The target is the bacterial flagellar protein FliS.

Target sequence: MNIAFARNEYTNTKTNSLSSKAENFEAISFALDQLLNSMQGLRETSDIEQKDSCFEKSLTSIYFLQKCLDFEAGGELAKNLFRVYEFSRQAVLDFVLREKGSENMDKSIEYVTLIKEGWTEIESSL

Starting nanobody binder, numbered sequentially like the target: EVQLVESGGGLVQAGGSLRLSCVASGITISGRMMAWYRQPPGNERDWVATIGKDWTLYADSVKGRFTVSRDNAKNTLYLQMNSLEPEDTATYYCWDRLLSIWGQGTLVTVSS

Folding the sequences together gives this model.
Amino acid sequence: MNIAFARNEYTNTKTNSLSSKAENFEAISFALDQLLNSMQGLRETSDIEQKDSCFEKSLTSIYFLQKCLDFEAGGELAKNLFRVYEFSRQAVLDFVLREKGSENMDKSIEYVTLIKEGWTEIESSL
Amino acid sequence: EVQLVESGGGLVQAGGSLRLSCVASGITISGRMMAWYRQPPGNERDWVATIGKDWTLYADSVKGRFTVSRDNAKNTLYLQMNSLEPEDTATYYCWDRLLSIWGQGTLVTVSS
Repeated sequence: MNIAFARNEYTNTKTNSLSSKAENFEAISFALDQLLNSMQGLRETSDIEQKDSCFEKSLTSIYFLQKCLDFEAGGELAKNLFRVYEFSRQAVLDFVLREKGSENMDKSIEYVTLIKEGWTEIESSL
Repeated sequence: EVQLVESGGGLVQAGGSLRLSCVASGITISGRMMAWYRQPPGNERDWVATIGKDWTLYADSVKGRFTVSRDNAKNTLYLQMNSLEPEDTATYYCWDRLLSIWGQGTLVTVSS
């Protein structure tokens, strides 16, 4: 899988500045919220500049979430999360660049919502 | 007036390389989301590659073979096409996302 998208210094700087467990948890929560809101924005807005902002935020969030996965510690859960995020990435690309796949966008939003709900339950135990 | 003008198409043998250019006038392309699309004979126009401010994206069919880039000083978008296959035969179009403006296209023919 080739993700050359998010090599910008700003994204790497944010990722590299996460140094505590609480800060890492908040960064992942923010990325899940941003991904969900931006995918919903892609479905809802007709303004091309807002759509492009949502497109970039979607892809940046997906890259961050995939990069944060720990396959050694997470095992099959990490692999399954990676696959859901990859499904989301493809859905976003098809929707924006090929103007198709609205069903897959809806499924992606559903899956990311479930992931966010599970993540929120973990956050409440901190 | 905003214009995008593609060039660099032509006939090339399979396995060969071409570099397409898209010269922009009336806008400054630095930082803009721009893309290459292609239309094979008798088929729909399909996405090839996109370049944004500090990122690039490629269709699976061209990943690893094509590279999109730009030269801000020349206000020119490029598509470097390597390891060309007959399936790459198409008219290639440059596109500006924000203004939804297309170039006239440049024909690439890849012979076997």

Every structure and effect described here comes from computational prediction, and no binding has been measured.

## Round 1: position 55

Problem: Binder Trp55 lies in CDR2, the second binding loop, and has no dependable contacts because the starting design cannot be placed reliably on FliS. If the binder carried p.Trp55Leu, would its predicted binding get stronger?

Solution: No, it is predicted to weaken instead. The smaller side chain leaves the placement uncertain, so contacts cannot explain the loss. The starting design remains the parent, the best design so far.

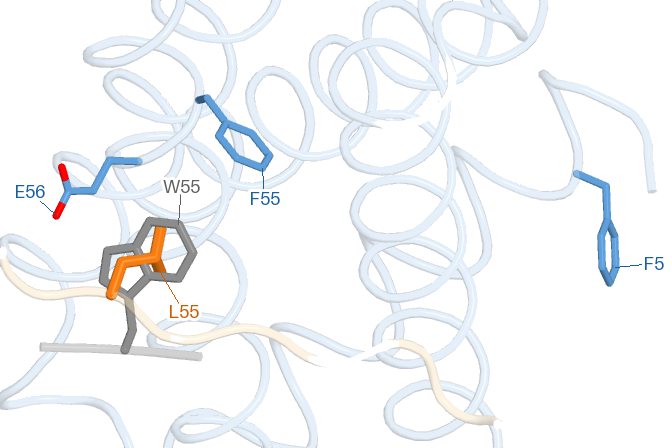
Binder p.Trp55Leu with target Phe5, Phe55 and Glu56, showing the old side chain in gray, the new one in orange and target residues in blue. In every panel, a dashed line is a polar contact in that particular model; the text follows the consensus of the predictions, so the two can differ.

## Round 2: position 98

Problem: Binder Leu98, in the CDR3 loop, has no established partner. Is the interaction likely to be reinforced by p.Leu98Phe?

Solution: No, it is likely undermined. Adding an aromatic ring does not settle the binder on the target, and Leu98 stays.

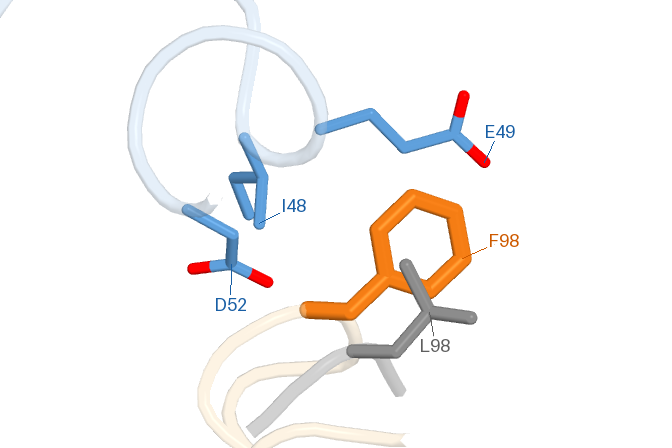
Binder p.Leu98Phe with target Ile48, Glu49 and Asp52.

## Round 3: position 97

Problem: The contacts of binder Arg97, also in CDR3, are unresolved. Would the p.Arg97Lys variant hurt the binder's modelled grip?

Solution: Yes, it is expected to weaken binding. Lysine keeps the positive charge with fewer hydrogen-bond donors, but the complex is too uncertain to blame that difference. Arg97 stays.

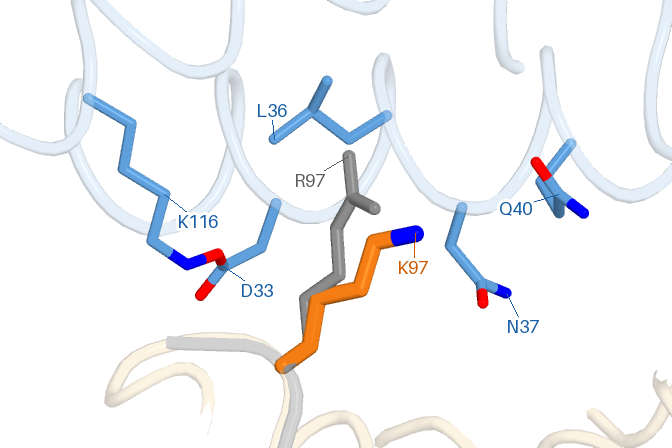
Binder p.Arg97Lys with target Asp33, Leu36, Asn37, Gln40 and Lys116, the old binder laid onto the new pose.

## Round 4: position 98

Problem: Binder Leu98 still lacks a defined partner. For predicted binding, is p.Leu98Ile an upgrade or a downgrade?

Solution: A downgrade. Isoleucine branches closer to the backbone, though with no trustworthy complex the cause remains open. The parent is unchanged.

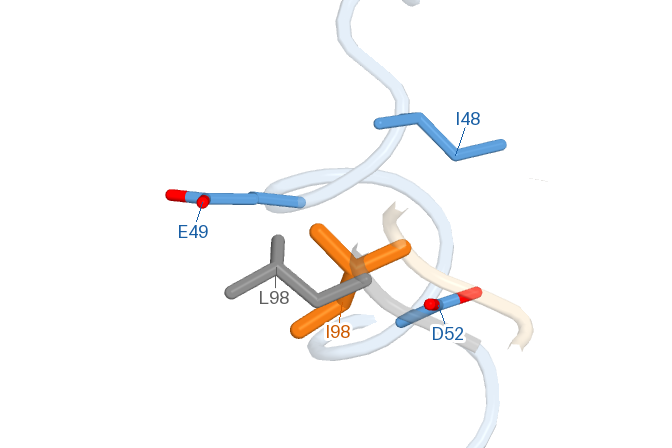
Binder p.Leu98Ile with target Ile48, Glu49 and Asp52.

## Round 5: position 54

Problem: Binder Asp54 is an acidic CDR2 residue with no reliable contacts. If the binder carried p.Asp54Ser, would its computed binding get stronger?

Solution: No, it is computed to weaken. A small, neutral side chain leaves the binding site undetermined, and the substitution is dropped.

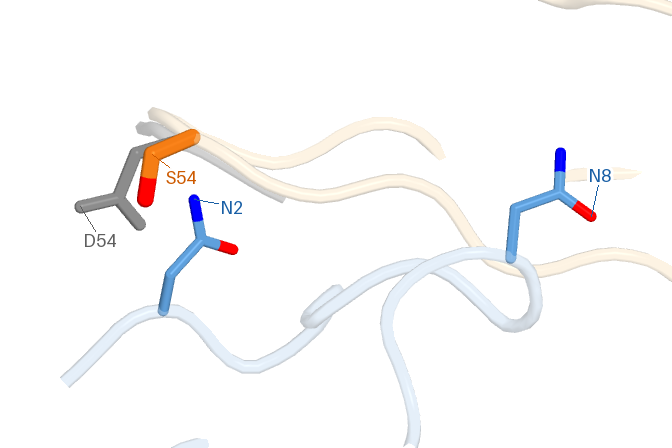
Binder p.Asp54Ser with target Asn2 and Asn8.

## Round 6: position 54

Problem: What binder Asp54 touches remains unknown. Is the interaction likely to be reinforced by the large, hydrophobic substitution p.Asp54Phe?

Solution: No, it is likely undermined. No dependable interface emerges to explain why, and Asp54 is retained.

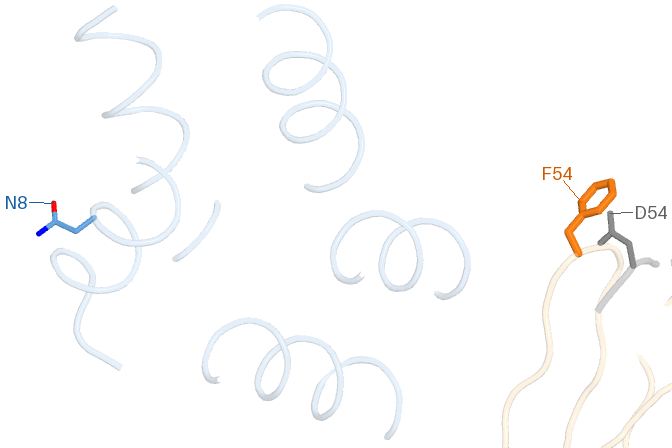
Binder p.Asp54Phe with target Asn8.

## Round 7: position 57

Problem: Binder Leu57, further along CDR2, has no assignable contacts. Would p.Leu57Ser hurt the predicted grip on FliS?

Solution: Yes, binding is predicted to weaken. Serine is short and polar, and the model still cannot position the binder with any certainty. The parent stands.

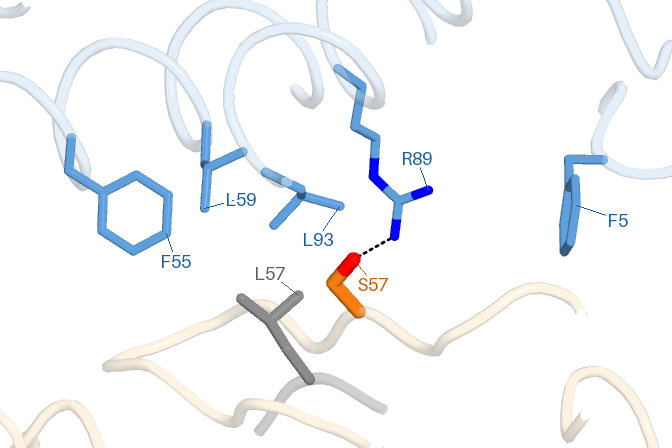
Binder p.Leu57Ser with target Phe5, Phe55, Leu59, Arg89 and Leu93.

## Round 8: position 54

Problem: Binder Asp54 has no known partner, and p.Asp54Arg reverses its charge. For modelled binding, is this an upgrade or a downgrade?

Solution: A downgrade, again with no credible complex to interpret. Serine, phenylalanine and arginine all fare worse than aspartate in this parent, so Asp54 stays.

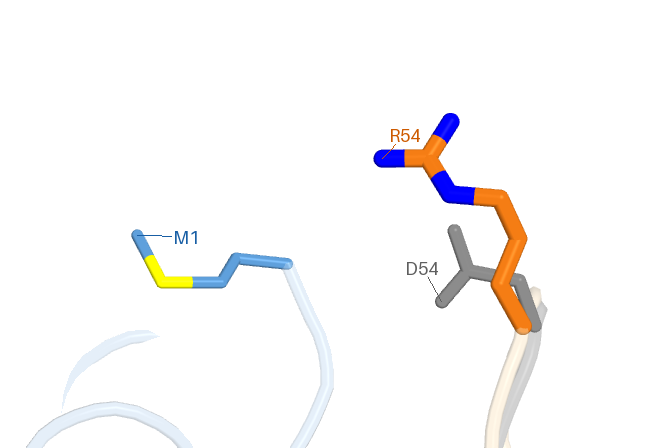
Binder p.Asp54Arg with target Met1, the old binder laid onto the new pose.

## Round 9: position 57

Problem: Binder Leu57 remains without a defined partner in CDR2. If the binder carried p.Leu57Glu, would its predicted binding get stronger?

Solution: Yes, it is predicted to get far stronger, and the binder now takes a well-defined position on the target's helices. Glu57 forms a salt bridge with target Arg89, hydrogen-bonds to target Tyr63 and rests against both that ring and target Leu93. Glutamate probably suits the site because its carbon stem can pack while its charged tip reaches polar partners. Leucine lacks that tip, and serine lacks both the reach and the charge. This variant becomes the parent.

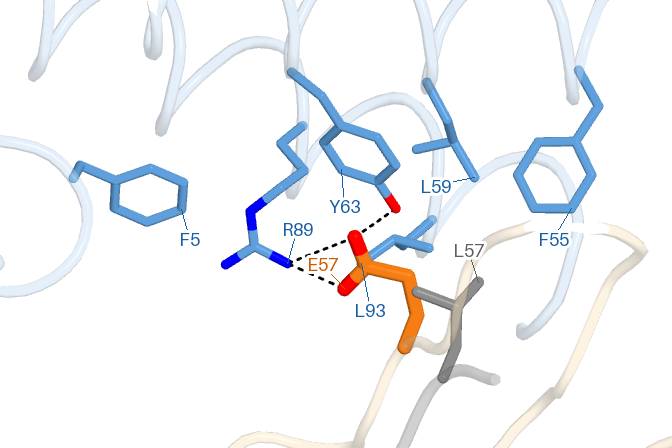
Binder p.Leu57Glu with target Leu59, Tyr63, Arg89 and Leu93.

## Round 10: position 52

Problem: In the new parent, binder Gly52 in CDR2 only grazes target Glu56. Is the interaction likely to be reinforced by p.Gly52Phe?

Solution: No, it is likely undermined, and severely. Phe52 lies against target Glu56, binder Lys53 gains a salt bridge to that glutamate, and binder Arg97 meets target Ile48. However, binder Met33 and Trp55 lose their packing against Glu56, and Trp55 also loses its hydrogen bond there. The added ring may be competing with the bulky tryptophan for room. Gly52 stays.

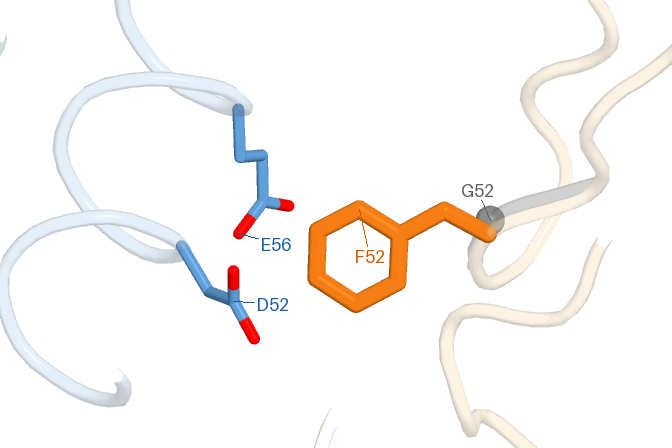
Binder p.Gly52Phe with target Asp52 and Glu56.

## Round 11: position 55

Problem: Binder Trp55 now sits against target Phe55, Glu56 and Leu59, with a hydrogen bond to Glu56. Would p.Trp55Ile hurt the modelled grip?

Solution: No, it is predicted to improve it. Ile55 gives up the hydrogen bond and target Phe55, keeps Glu56 and Leu59, and adds Tyr63. Binder Lys53 and Asp54 gain backbone hydrogen bonds with target Glu56, although Asp54 also comes near its like charge. A compact side chain may let the loop settle closer. Leucine does not help in round 1, but that parent lacks Glu57, so the tests are not equivalent. Ile55 joins Glu57 in the parent.

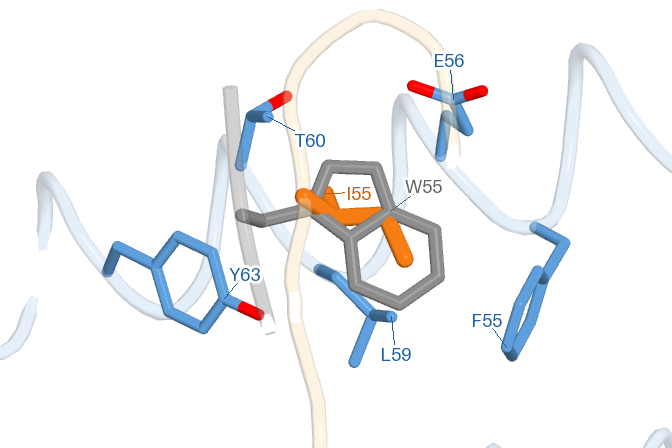
Binder p.Trp55Ile with target Phe55, Glu56, Leu59, Thr60 and Tyr63.

## Round 12: position 57

Problem: Binder Glu57 pairs with target Arg89, hydrogen-bonds to Tyr63 and leans on Tyr63 and Leu93. For predicted binding, is p.Glu57Met an upgrade or a downgrade?

Solution: A large downgrade, and the binder's placement becomes uncertain again. Methionine has similar reach but no charge and little capacity for hydrogen bonding. Together with the leucine and serine results, this suggests that the carboxylate anchors the interface. Glu57 stays.

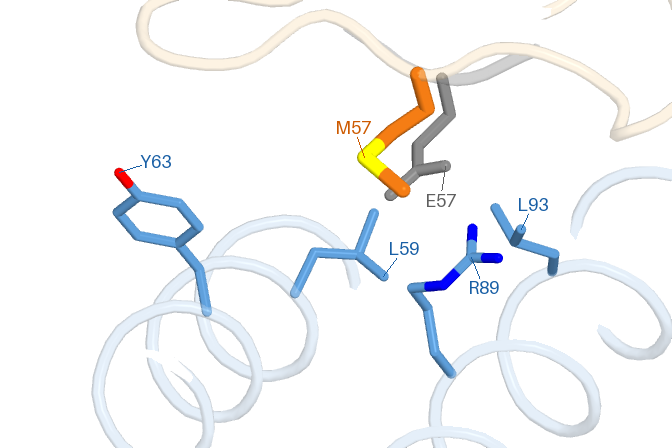
Binder p.Glu57Met with target Leu59, Tyr63, Arg89 and Leu93.

## Round 13: position 53

Problem: Binder Lys53, in CDR2, engages target Glu56 through a backbone hydrogen bond. If the binder carried p.Lys53Trp, would its computed binding get stronger?

Solution: No, it is computed to stay about the same. Trp53 keeps the backbone bond and adds no contact, while binder Asp54 no longer sits close to the like charge of target Glu56. The side chain at 53 seems to matter little in this parent, which retains Lys53.

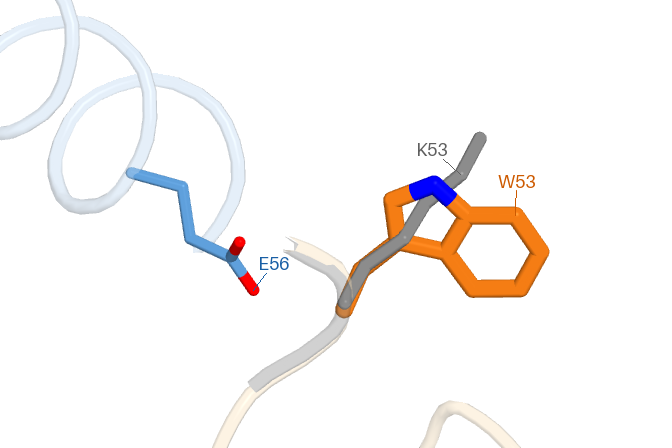
Binder p.Lys53Trp with target Glu56.

## Round 14: position 55

Problem: Binder Ile55 nestles against target Glu56, Leu59 and Tyr63. Is the interaction likely to be reinforced by p.Ile55Lys?

Solution: No, it is likely undermined by a wide margin, and the model loses its settled arrangement. Although target Glu56 offers an opposite charge, this position also faces Leu59 and Tyr63, where burying a long, charged side chain is plausibly costly. Ile55 stays.

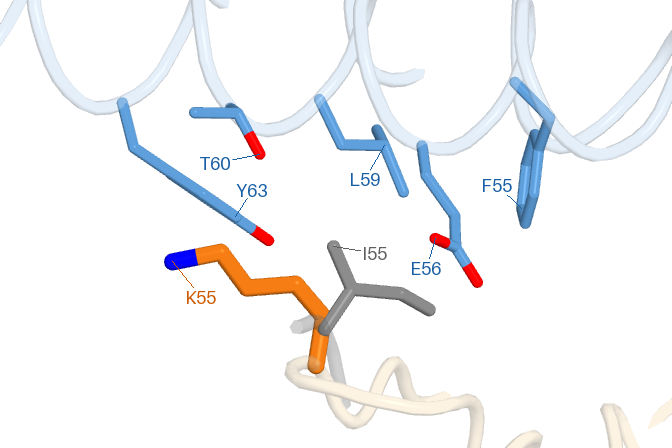
Binder p.Ile55Lys with target Phe55, Glu56, Leu59, Thr60 and Tyr63.

## Round 15: position 98

Problem: In CDR3, binder Leu98 now rests on target Glu49. Would p.Leu98Trp hurt the predicted grip?

Solution: No, binding should hold steady. Trp98 keeps Glu49, reaches target Ile48 and hydrogen-bonds to target Asp52, while binder Thr50 comes against target Leu97. These additions bring no clear predicted benefit, and the contacts alone do not say why. The parent keeps Leu98.

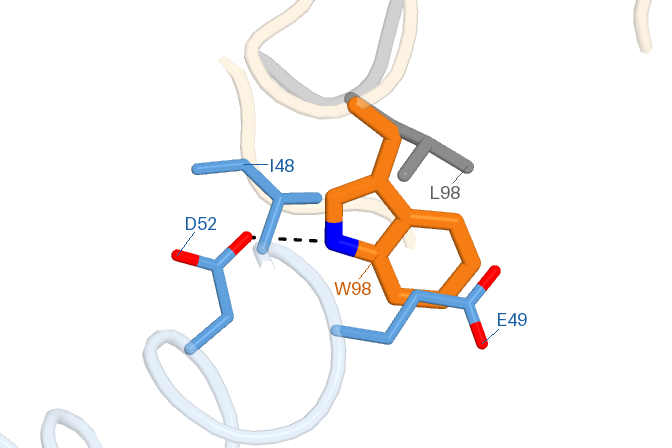
Binder p.Leu98Trp with target Ile48, Glu49 and Asp52.

## Round 16: position 55

Problem: Binder Ile55 still contacts target Glu56, Leu59 and Tyr63. For modelled binding, is p.Ile55Met an upgrade or a downgrade?

Solution: A downgrade. Met55 touches target Phe55 and Glu56 but leaves Leu59 and Tyr63. Being hydrophobic appears insufficient here: isoleucine's short, branched shape probably fits better than either a flexible chain or a broad ring. The parent is unchanged.

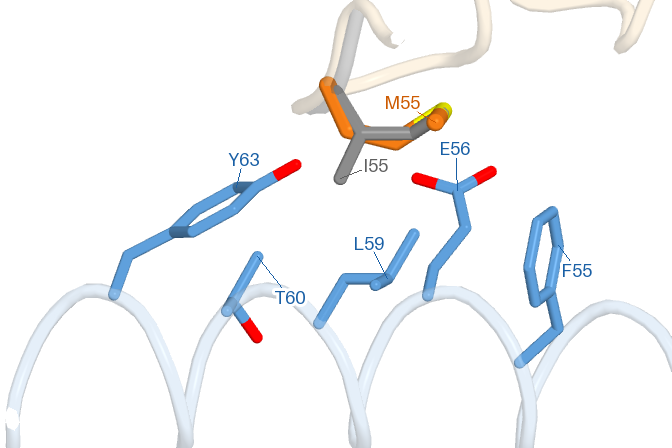
Binder p.Ile55Met with target Phe55, Glu56, Leu59, Thr60 and Tyr63.

## Round 17: position 52

Problem: Binder Gly52 makes only glancing contact with target Glu56 in a parent carrying Ile55 and Glu57. If this binder carried p.Gly52Phe, would its predicted binding get stronger?

Solution: Yes, it is predicted to get stronger. Phe52 spreads across target Asp52, Phe55 and Glu56. Binder Lys53 gains packing and a salt bridge with target Glu56, and binder Thr50 meets target Leu97. In exchange, Glu56 loses its contact with binder Met33 and its backbone bonds with binder Lys53 and Asp54.

The parent here differs from that of round 10 only at position 55. Replacing tryptophan with isoleucine probably leaves room for the new ring to reach target Phe55. Phe52 is kept.

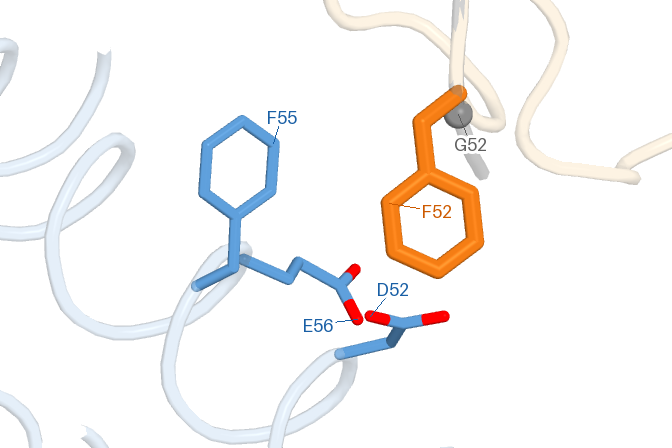
Binder p.Gly52Phe with target Asp52, Phe55 and Glu56.

## What FliS asks of a binder

The best design carries p.Gly52Phe, p.Trp55Ile and p.Leu57Glu. It is predicted to bind far better than the start, and its interface is modelled with confidence.

Final sequence: EVQLVESGGGLVQAGGSLRLSCVASGITISGRMMAWYRQPPGNERDWVATIFKDITEYADSVKGRFTVSRDNAKNTLYLQMNSLEPEDTATYYCWDRLLSIWGQGTLVTVSS

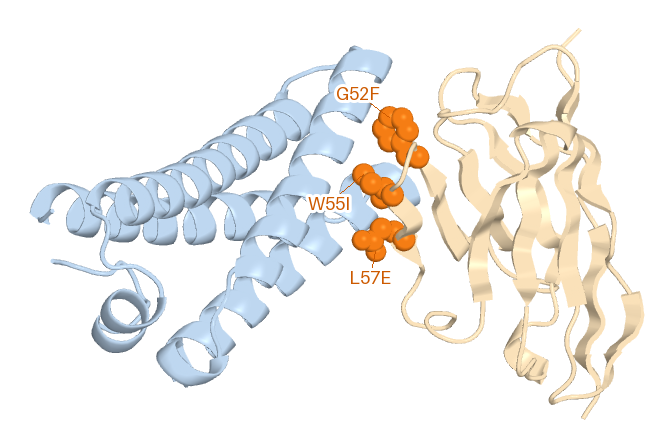
The whole final complex, with the target in pale blue, the binder in pale orange and side chains that differ from the start as orange spheres.

The predictions favor an interface led by CDR2. Above all, they favor glutamate at binder position 57, reaching target Arg89 and Tyr63 beside Leu93. Position 55 does best with compact, hydrophobic isoleucine, which in the final model lies against target Glu56, Leu59 and Thr60. With that isoleucine present, position 52 benefits from a phenylalanine ring over target Asp52, Phe55 and Glu56.

Other modelled contacts surround this core, though their individual contributions are not established. Binder Met33, Trp47 and Thr50 gather around target Leu97, whose backbone hydrogen-bonds to binder Tyr37. Salt bridges join binder Asp46, Lys53 and Arg97 to target Arg98, Glu56 and Asp52, respectively. Binder Lys63 sits near the like charge of target Arg89, an untested possible liability.

The predictions disfavor leucine, serine or methionine at binder position 57, lysine or methionine at 55, and Phe52 combined with Trp55. Tryptophan at 53 or 98 brings no clear gain where tested. Overall, they favor securing the charged anchor and then fitting neighboring side chains to one another, since the same substitution can hurt in one parent and help in another.